Biochemist: How does a nanobody grip a site that combines exposed backbone, cysteine-bearing loops and acidic side chains? The target is a bacterial CPXCG motif-containing cysteine-rich protein.

Target sequence: MSQSKCPVCNCKQFHVKNPDDEYDVYEFECREGEICFEEDLDDEECPVVADDTETYCNACAWHDKFAKIKK

Starting nanobody: QLQLQESGPGLVKPSETLSLTCTVSGGSGSLIDYLWGWIRQPPGKGLEWIGHIFDGVIPHYNPSLENRVTISVDTSKNQFSLKLSSVTAADTAVYYCARFLIIGHRPGELLIKYRGQGTLVTVSS

Modelled complex:
Amino acid sequence: MSQSKCPVCNCKQFHVKNPDDEYDVYEFECREGEICFEEDLDDEECPVVADDTETYCNACAWHDKFAKIKK
Amino acid sequence: QLQLQESGPGLVKPSETLSLTCTVSGGSGSLIDYLWGWIRQPPGKGLEWIGHIFDGVIPHYNPSLENRVTISVDTSKNQFSLKLSSVTAADTAVYYCARFLIIGHRPGELLIKYRGQGTLVTVSS
Repeated sequence: MSQSKCPVCNCKQFHVKNPDDEYDVYEFECREGEICFEEDLDDEECPVVADDTETYCNACAWHDKFAKIKK
Repeated sequence: QLQLQESGPGLVKPSETLSLTCTVSGGSGSLIDYLWGWIRQPPGKGLEWIGHIFDGVIPHYNPSLENRVTISVDTSKNQFSLKLSSVTAADTAVYYCARFLIIGHRPGELLIKYRGQGTLVTVSS
């Protein structure tokens, strides 16, 4: 089963940032192109992660568009 | 529903080694693919980052402590640990274990996403 990994450090955990507060982040992993947010998010709180959404590695400084890690 | 629980002695004698364990349970409880580590808060002072470890093998330590600190992981028990050697009264603090993530727009900046309740460690004769 294909799981997205950071191209720099191979970490499988990513986040996107709340545009209103850079320290309020939404963590996820991506399997077969499907985004799975961390358990403590309600469905109504989940952000939209589009192909052009800036996406950040949790374990290193890598960030780029989501499409770059989408599988 | 991730839970982090510190354990270890609350009193340590000067010159000895402070040793704490964090047990991780619930939710995203796997130690792999996450940053795990320790912070502390001396009485009346702000939080101080001690160090963290990625993937159980890649440690990063506060330069002011790095010659005295070891963080290690036991994946079979879902635990990670702190050893701080040669303690003095200045090491008295509330110690917290935590899960971190890197904020990619500022090199070296960490976000503390989850944190334990904390445990007071007093260094005293």

Structural biologist: All structures and binding outcomes here are computed predictions rather than assay measurements. Numbering is sequential along each chain. In the binder's CDR3, Ile102 pairs its backbone with target Asn58, Leu101 lies against target His15, and Arg99 and Lys113 form salt bridges to target Glu27. Phe54 of CDR2 covers target Cys11 and Ala59. Each variant is compared with the parent sequence, the best binder design so far.

Biochemist: What do Gly29Tyr, Phe54Tyr, Leu101Val and Ile102Pro do?

Structural biologist: Together they are predicted to be deleterious. Proline has no amide hydrogen, and the backbone bond to target Asn58 gives way to one with His15. Binder Val101 keeps only His15 of leucine's packing partners, while Tyr54 packs as before and Tyr29 scarcely reaches the target. The lost pairing is a plausible cause.

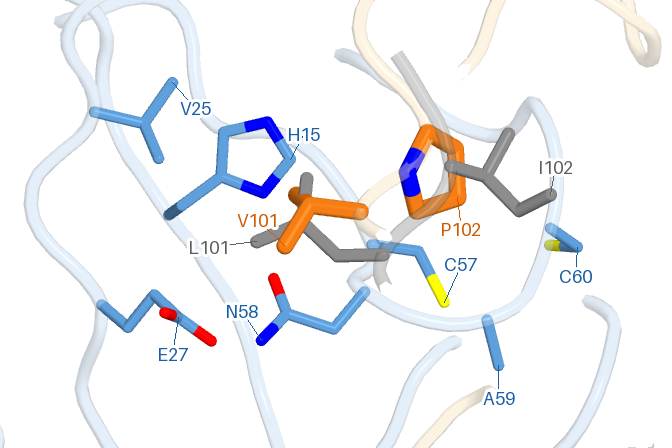
Ile102Pro and Leu101Val, with old side chains gray, new ones orange, and target residues including His15 and Asn58 blue. Here and below, any dashes link polar atoms that lie close in one sampled model; the discussion ignores those that don't recur across predictions.

Biochemist: And Leu101Phe, Glu109Arg and Leu111Phe?

Structural biologist: The prediction is strongly deleterious, with no reliable placement of the binder. Phenylalanine may crowd the space Leu101 fills beside target His15, Glu27 and Asn58, and arginine replaces a hydrogen-bond partner of target Tyr23.

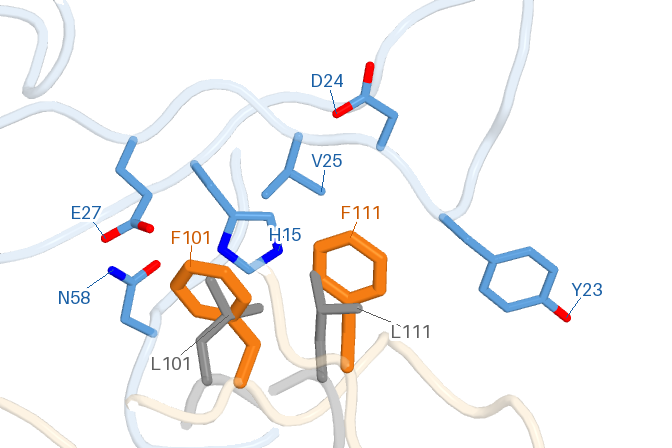
Leu101Phe and Leu111Phe with target His15, Tyr23 and Val25.

Biochemist: What about Asp33His, Ile102Tyr and Glu109Tyr?

Structural biologist: That variant is predicted to be highly deleterious. The original residues touch target Lys12, the Asn58 to Cys60 loop and Tyr23, respectively. The new contacts are uncertain, though tyrosine may be too bulky for that loop.

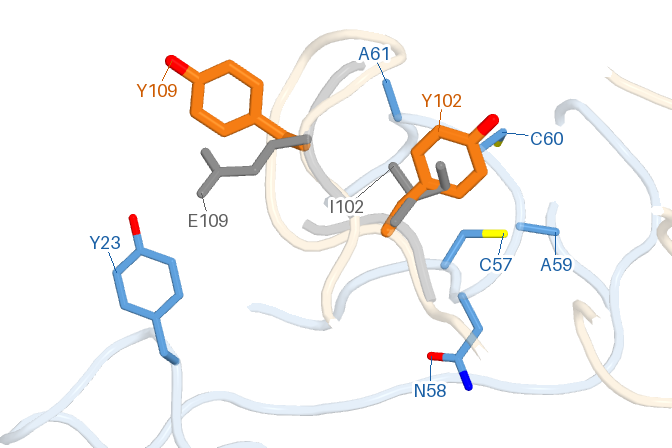
Ile102Tyr and Glu109Tyr with target Tyr23, Asn58 and Cys60.

Biochemist: How do Tyr34Thr and His105Lys fare?

Structural biologist: They are predicted to be deleterious. Binder Tyr34 packs against target Gln13 and hydrogen-bonds to it, whereas the shorter threonine only grazes it, which may explain the cost. Binder residue 105 is peripheral either way.

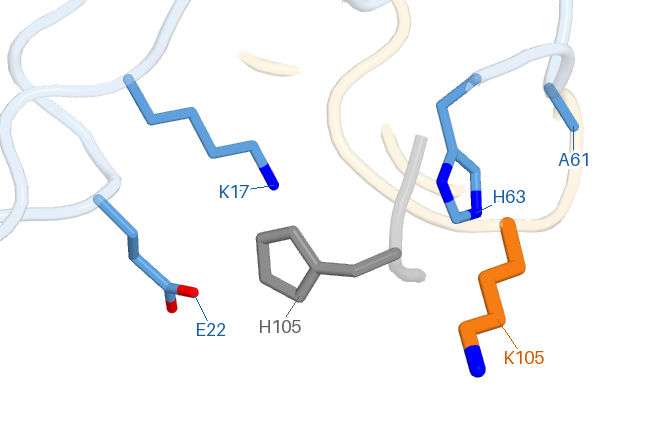
His105Lys with target Lys17, Glu22, Ala61 and His63.

Biochemist: And Phe54His with Arg99Ser?

Structural biologist: Deleterious, by prediction, and the binding geometry is uncertain. Serine cannot reproduce arginine's salt bridges to target Glu27 and Glu38, and polar histidine probably suits target Cys11 and Ala59 less than phenylalanine does.

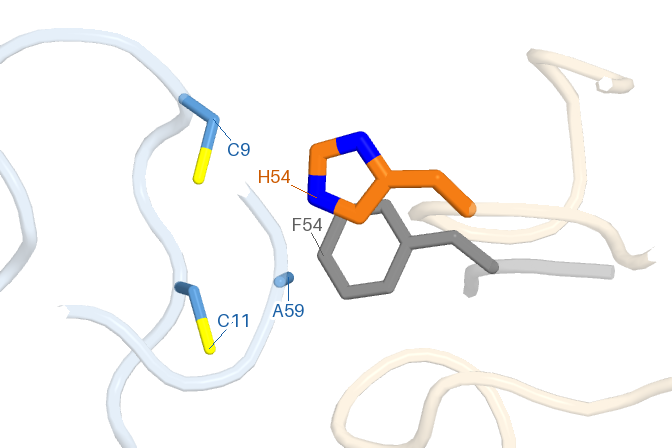
Phe54His with target Cys9, Cys11 and Ala59.

Biochemist: What happens with Gly27His and Leu111Val?

Structural biologist: The pair is predicted to be neutral, so the parent sequence stays. Both sit at the rim: binder residue 27 loses a glancing contact with target Glu39, and residue 111 still brushes target Tyr23 but no longer Val25.

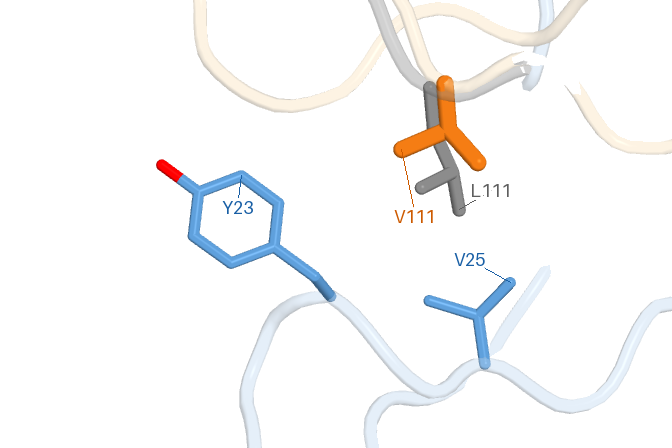
Leu111Val with target Tyr23 and Val25.

Biochemist: How about Asp33Asn, Tyr34Leu, Arg99Lys and Arg106Gln?

Structural biologist: The set is predicted to be deleterious. CDR1 gains hydrogen bonds, including one from Asn33 to the backbone of target Cys9. But salt bridges from binder 99 to target Glu38 and binder 113 to target Glu27 disappear, as do hydrogen bonds to target Tyr23. Those losses seem to outweigh the gains.

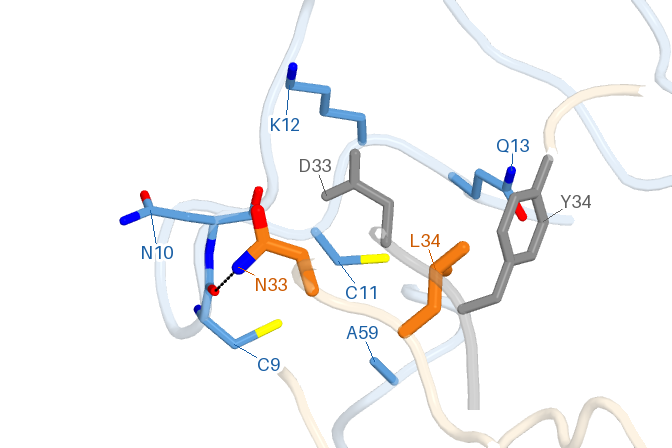
Asp33Asn and Tyr34Leu with target Cys9, Lys12 and Gln13.

Biochemist: And Leu101Val with Ile102Arg?

Structural biologist: This is predicted to be beneficial and becomes the parent sequence. Binder Val101 still meets target His15 and Asn58, though not Glu27. Binder Arg102 preserves the backbone bond to Asn58 and lies along target Ala59 and Cys60. Added positive charge may suit this acidic target, but no new contact explains the gain.

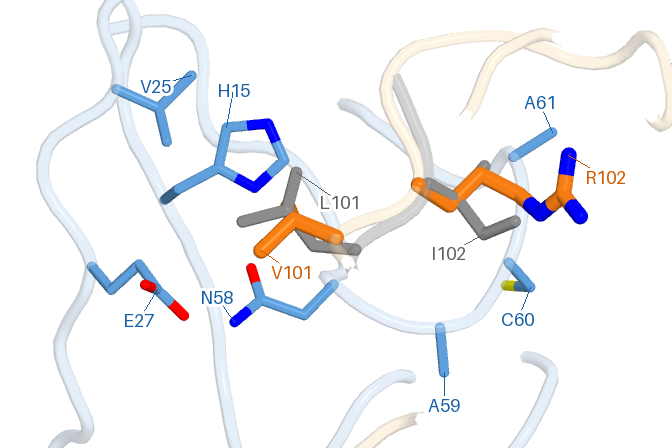
Ile102Arg and Leu101Val with target His15, Asn58 and Ala59.

Biochemist: What do Val101Ala and Arg102Lys do?

Structural biologist: They are predicted to be severely deleterious, leaving no dependable model of the complex. Alanine may be too small to reach target His15 and Asn58, or lysine may fit Ala59 and Cys60 poorly despite keeping the charge.

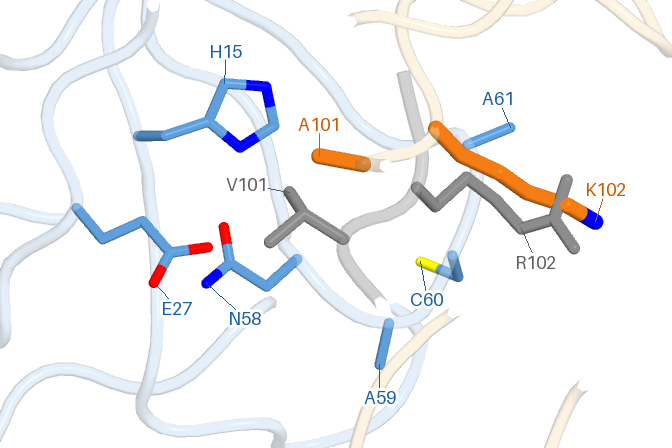
Arg102Lys and Val101Ala with target His15, Asn58 and Cys60.

Biochemist: What about Gly27Ala, Tyr34Phe, Arg102Thr and Tyr114Phe?

Structural biologist: Their predicted effect is neutral, and none is carried forward. Binder Thr102 keeps the backbone pairing and adds hydrogen bonds to the main chain of target Asn58 and Ala59. Removing the tyrosine hydroxyls sacrifices bonds to target Gln13, Glu38 and Asp40, so gains and losses may cancel.

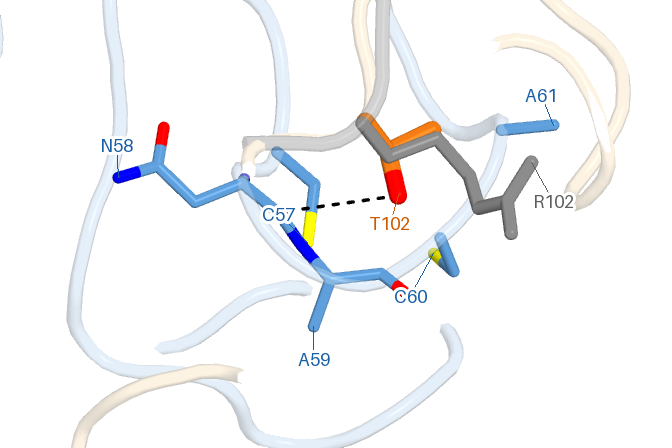
Arg102Thr with target Asn58, Ala59 and Cys60.

Biochemist: And Arg99Lys, Arg102Tyr and Ile103Gln?

Structural biologist: A large deleterious effect is predicted, with no trustworthy binding arrangement. Lysine shortens the reach toward target Glu27, tyrosine brings a ring to the Asn58 loop, and glutamine replaces a hydrophobic partner of target Tyr23. Any could contribute.

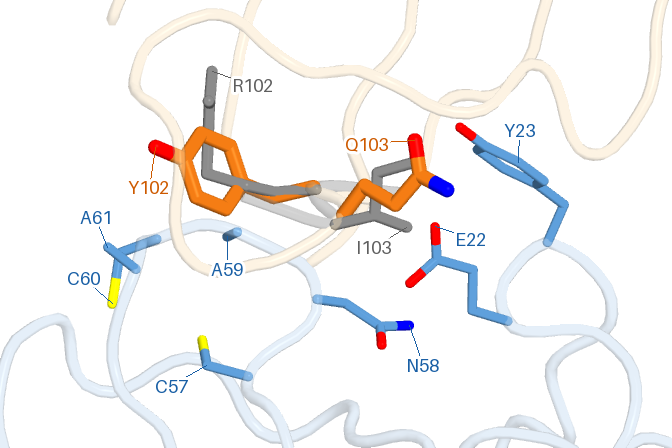
Arg102Tyr and Ile103Gln with target Tyr23, Asn58 and Ala59.

Biochemist: How do Arg102Gln, His105Tyr and Lys113Arg fare?

Structural biologist: They are predicted to be beneficial, and all enter the parent sequence. Binder Arg113 keeps the salt bridges to target Glu27 and Glu38, trading a hydrogen bond to the Val25 backbone for packing against Val25 and Glu27. Binder Arg99 also bridges to Glu38 again. Contacts at 102 and 105 are unchanged, so Arg113 may contribute, though its effect is not isolated.

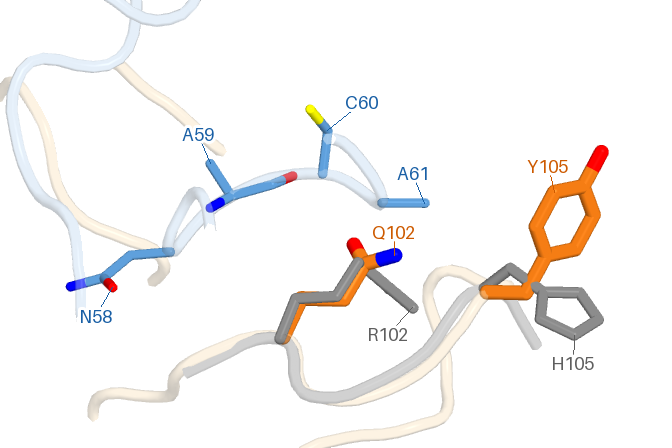
Arg102Gln and His105Tyr with target Asn58 through Ala61.

Biochemist: What happens with Phe100Met, Gln102Pro and Ile103Gly?

Structural biologist: The variant is predicted to be strongly deleterious. Proline again exchanges the backbone bond to target Asn58 for one to His15, glycine abandons target Tyr23, and methionine makes little contact. New interactions, including a salt bridge from binder Asp33 to target Lys12, apparently cannot compensate.

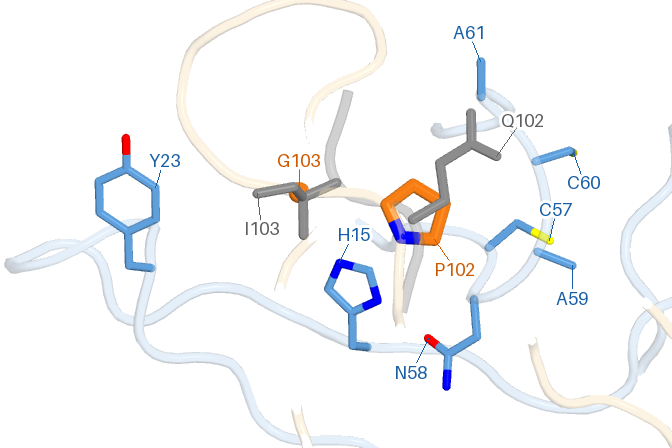
Gln102Pro and Ile103Gly with target His15, Tyr23 and Asn58.

Biochemist: And Gln102Pro, Ile103Arg and Tyr105His?

Structural biologist: These are predicted to be very deleterious, and the new contacts cannot be read reliably. Proline cannot donate a backbone hydrogen bond to target Asn58, and arginine may be a poor substitute for isoleucine against target Tyr23.

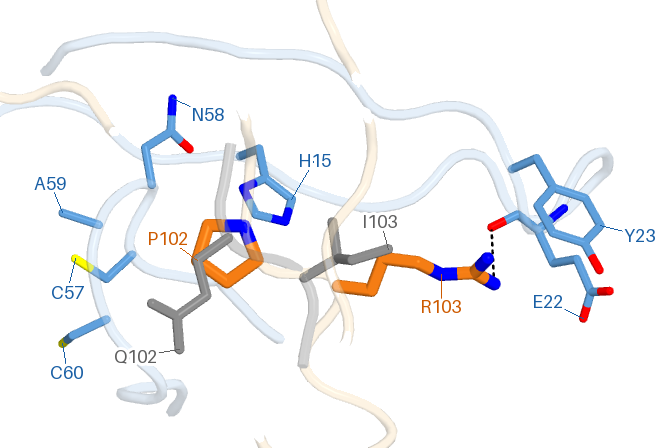
Gln102Pro and Ile103Arg with target Glu22, Tyr23 and Asn58.

Biochemist: What about Pro59Thr, Gln102Arg, Tyr105His and Tyr114Arg?

Structural biologist: The combination is predicted to be beneficial and becomes the parent sequence. Binder residue 114 swaps a hydrogen bond to target Glu38 for a salt bridge to Asp40. Binder Arg102 keeps its backbone bond and adds packing against target Asn58, while binder residues 59 and 105 make little or no contact. Better charge matching plausibly outweighs some packing lost elsewhere.

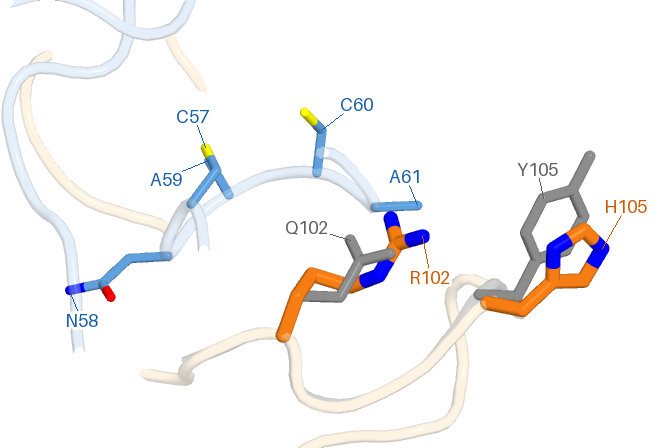
Gln102Arg and Tyr105His with target Cys57 through Ala61.

Biochemist: And Phe54Tyr, Arg102Trp and Arg113His?

Structural biologist: They are predicted to be heavily deleterious, with the binder's position unresolved. Histidine, short and mostly uncharged, is unlikely to maintain salt bridges to target Glu27 and Glu38. Tryptophan may crowd the target's Asn58 loop, and tyrosine adds a hydroxyl to the ring that covers its Cys9 and Cys11.

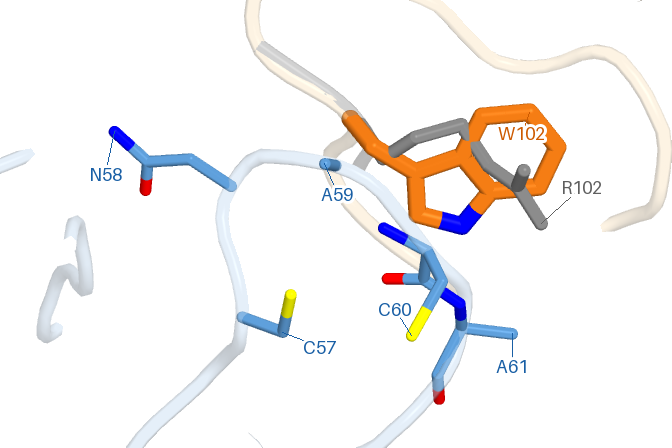
Arg102Trp with target Asn58, Ala59 and Cys60.

Biochemist: Which design ranks highest overall?

Structural biologist: The one carrying Pro59Thr, Leu101Val, Ile102Arg, Lys113Arg and Tyr114Arg. Together these are predicted to be strongly beneficial relative to the start, and the interface is modelled with confidence.

Its sequence: QLQLQESGPGLVKPSETLSLTCTVSGGSGSLIDYLWGWIRQPPGKGLEWIGHIFDGVITHYNPSLENRVTISVDTSKNQFSLKLSSVTAADTAVYYCARFVRIGHRPGELLIRRRGQGTLVTVSS

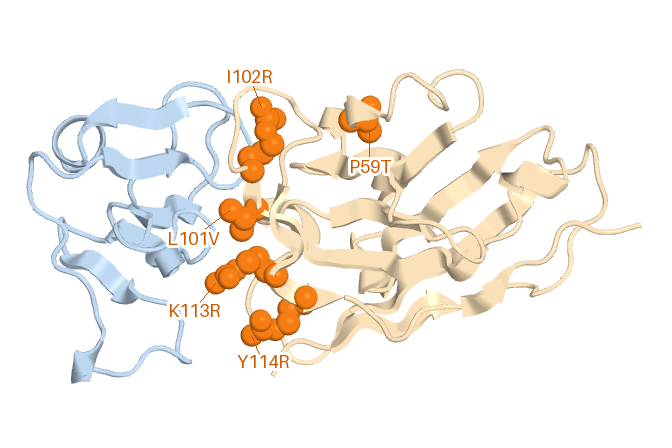
The final complex, with the target pale blue, the binder pale orange, and side chains that differ from the start as orange spheres.

Biochemist: So what does this target want from a binder?

Structural biologist: The predictions favor a CDR3 that combines backbone pairing with positive charge. Arginines at binder positions 99, 113 and 114 meet the target's acidic Glu27, Glu38 and Asp40. Binder residue 102 should keep its backbone bond to target Asn58, as arginine, glutamine and threonine all do. Around it, the favored packing puts binder Val101 against target His15, Ile103 and Leu111 against target Tyr23, Phe54 against target Cys9, Cys11 and Ala59, and an aromatic residue 34 against target Gln13.

The predictions disfavor proline or large aromatics at binder 102, alanine or phenylalanine at 101, and the replacements tried for Phe54, Arg99 and Ile103. Every variant combines edits, so these preferences for individual positions remain inferences.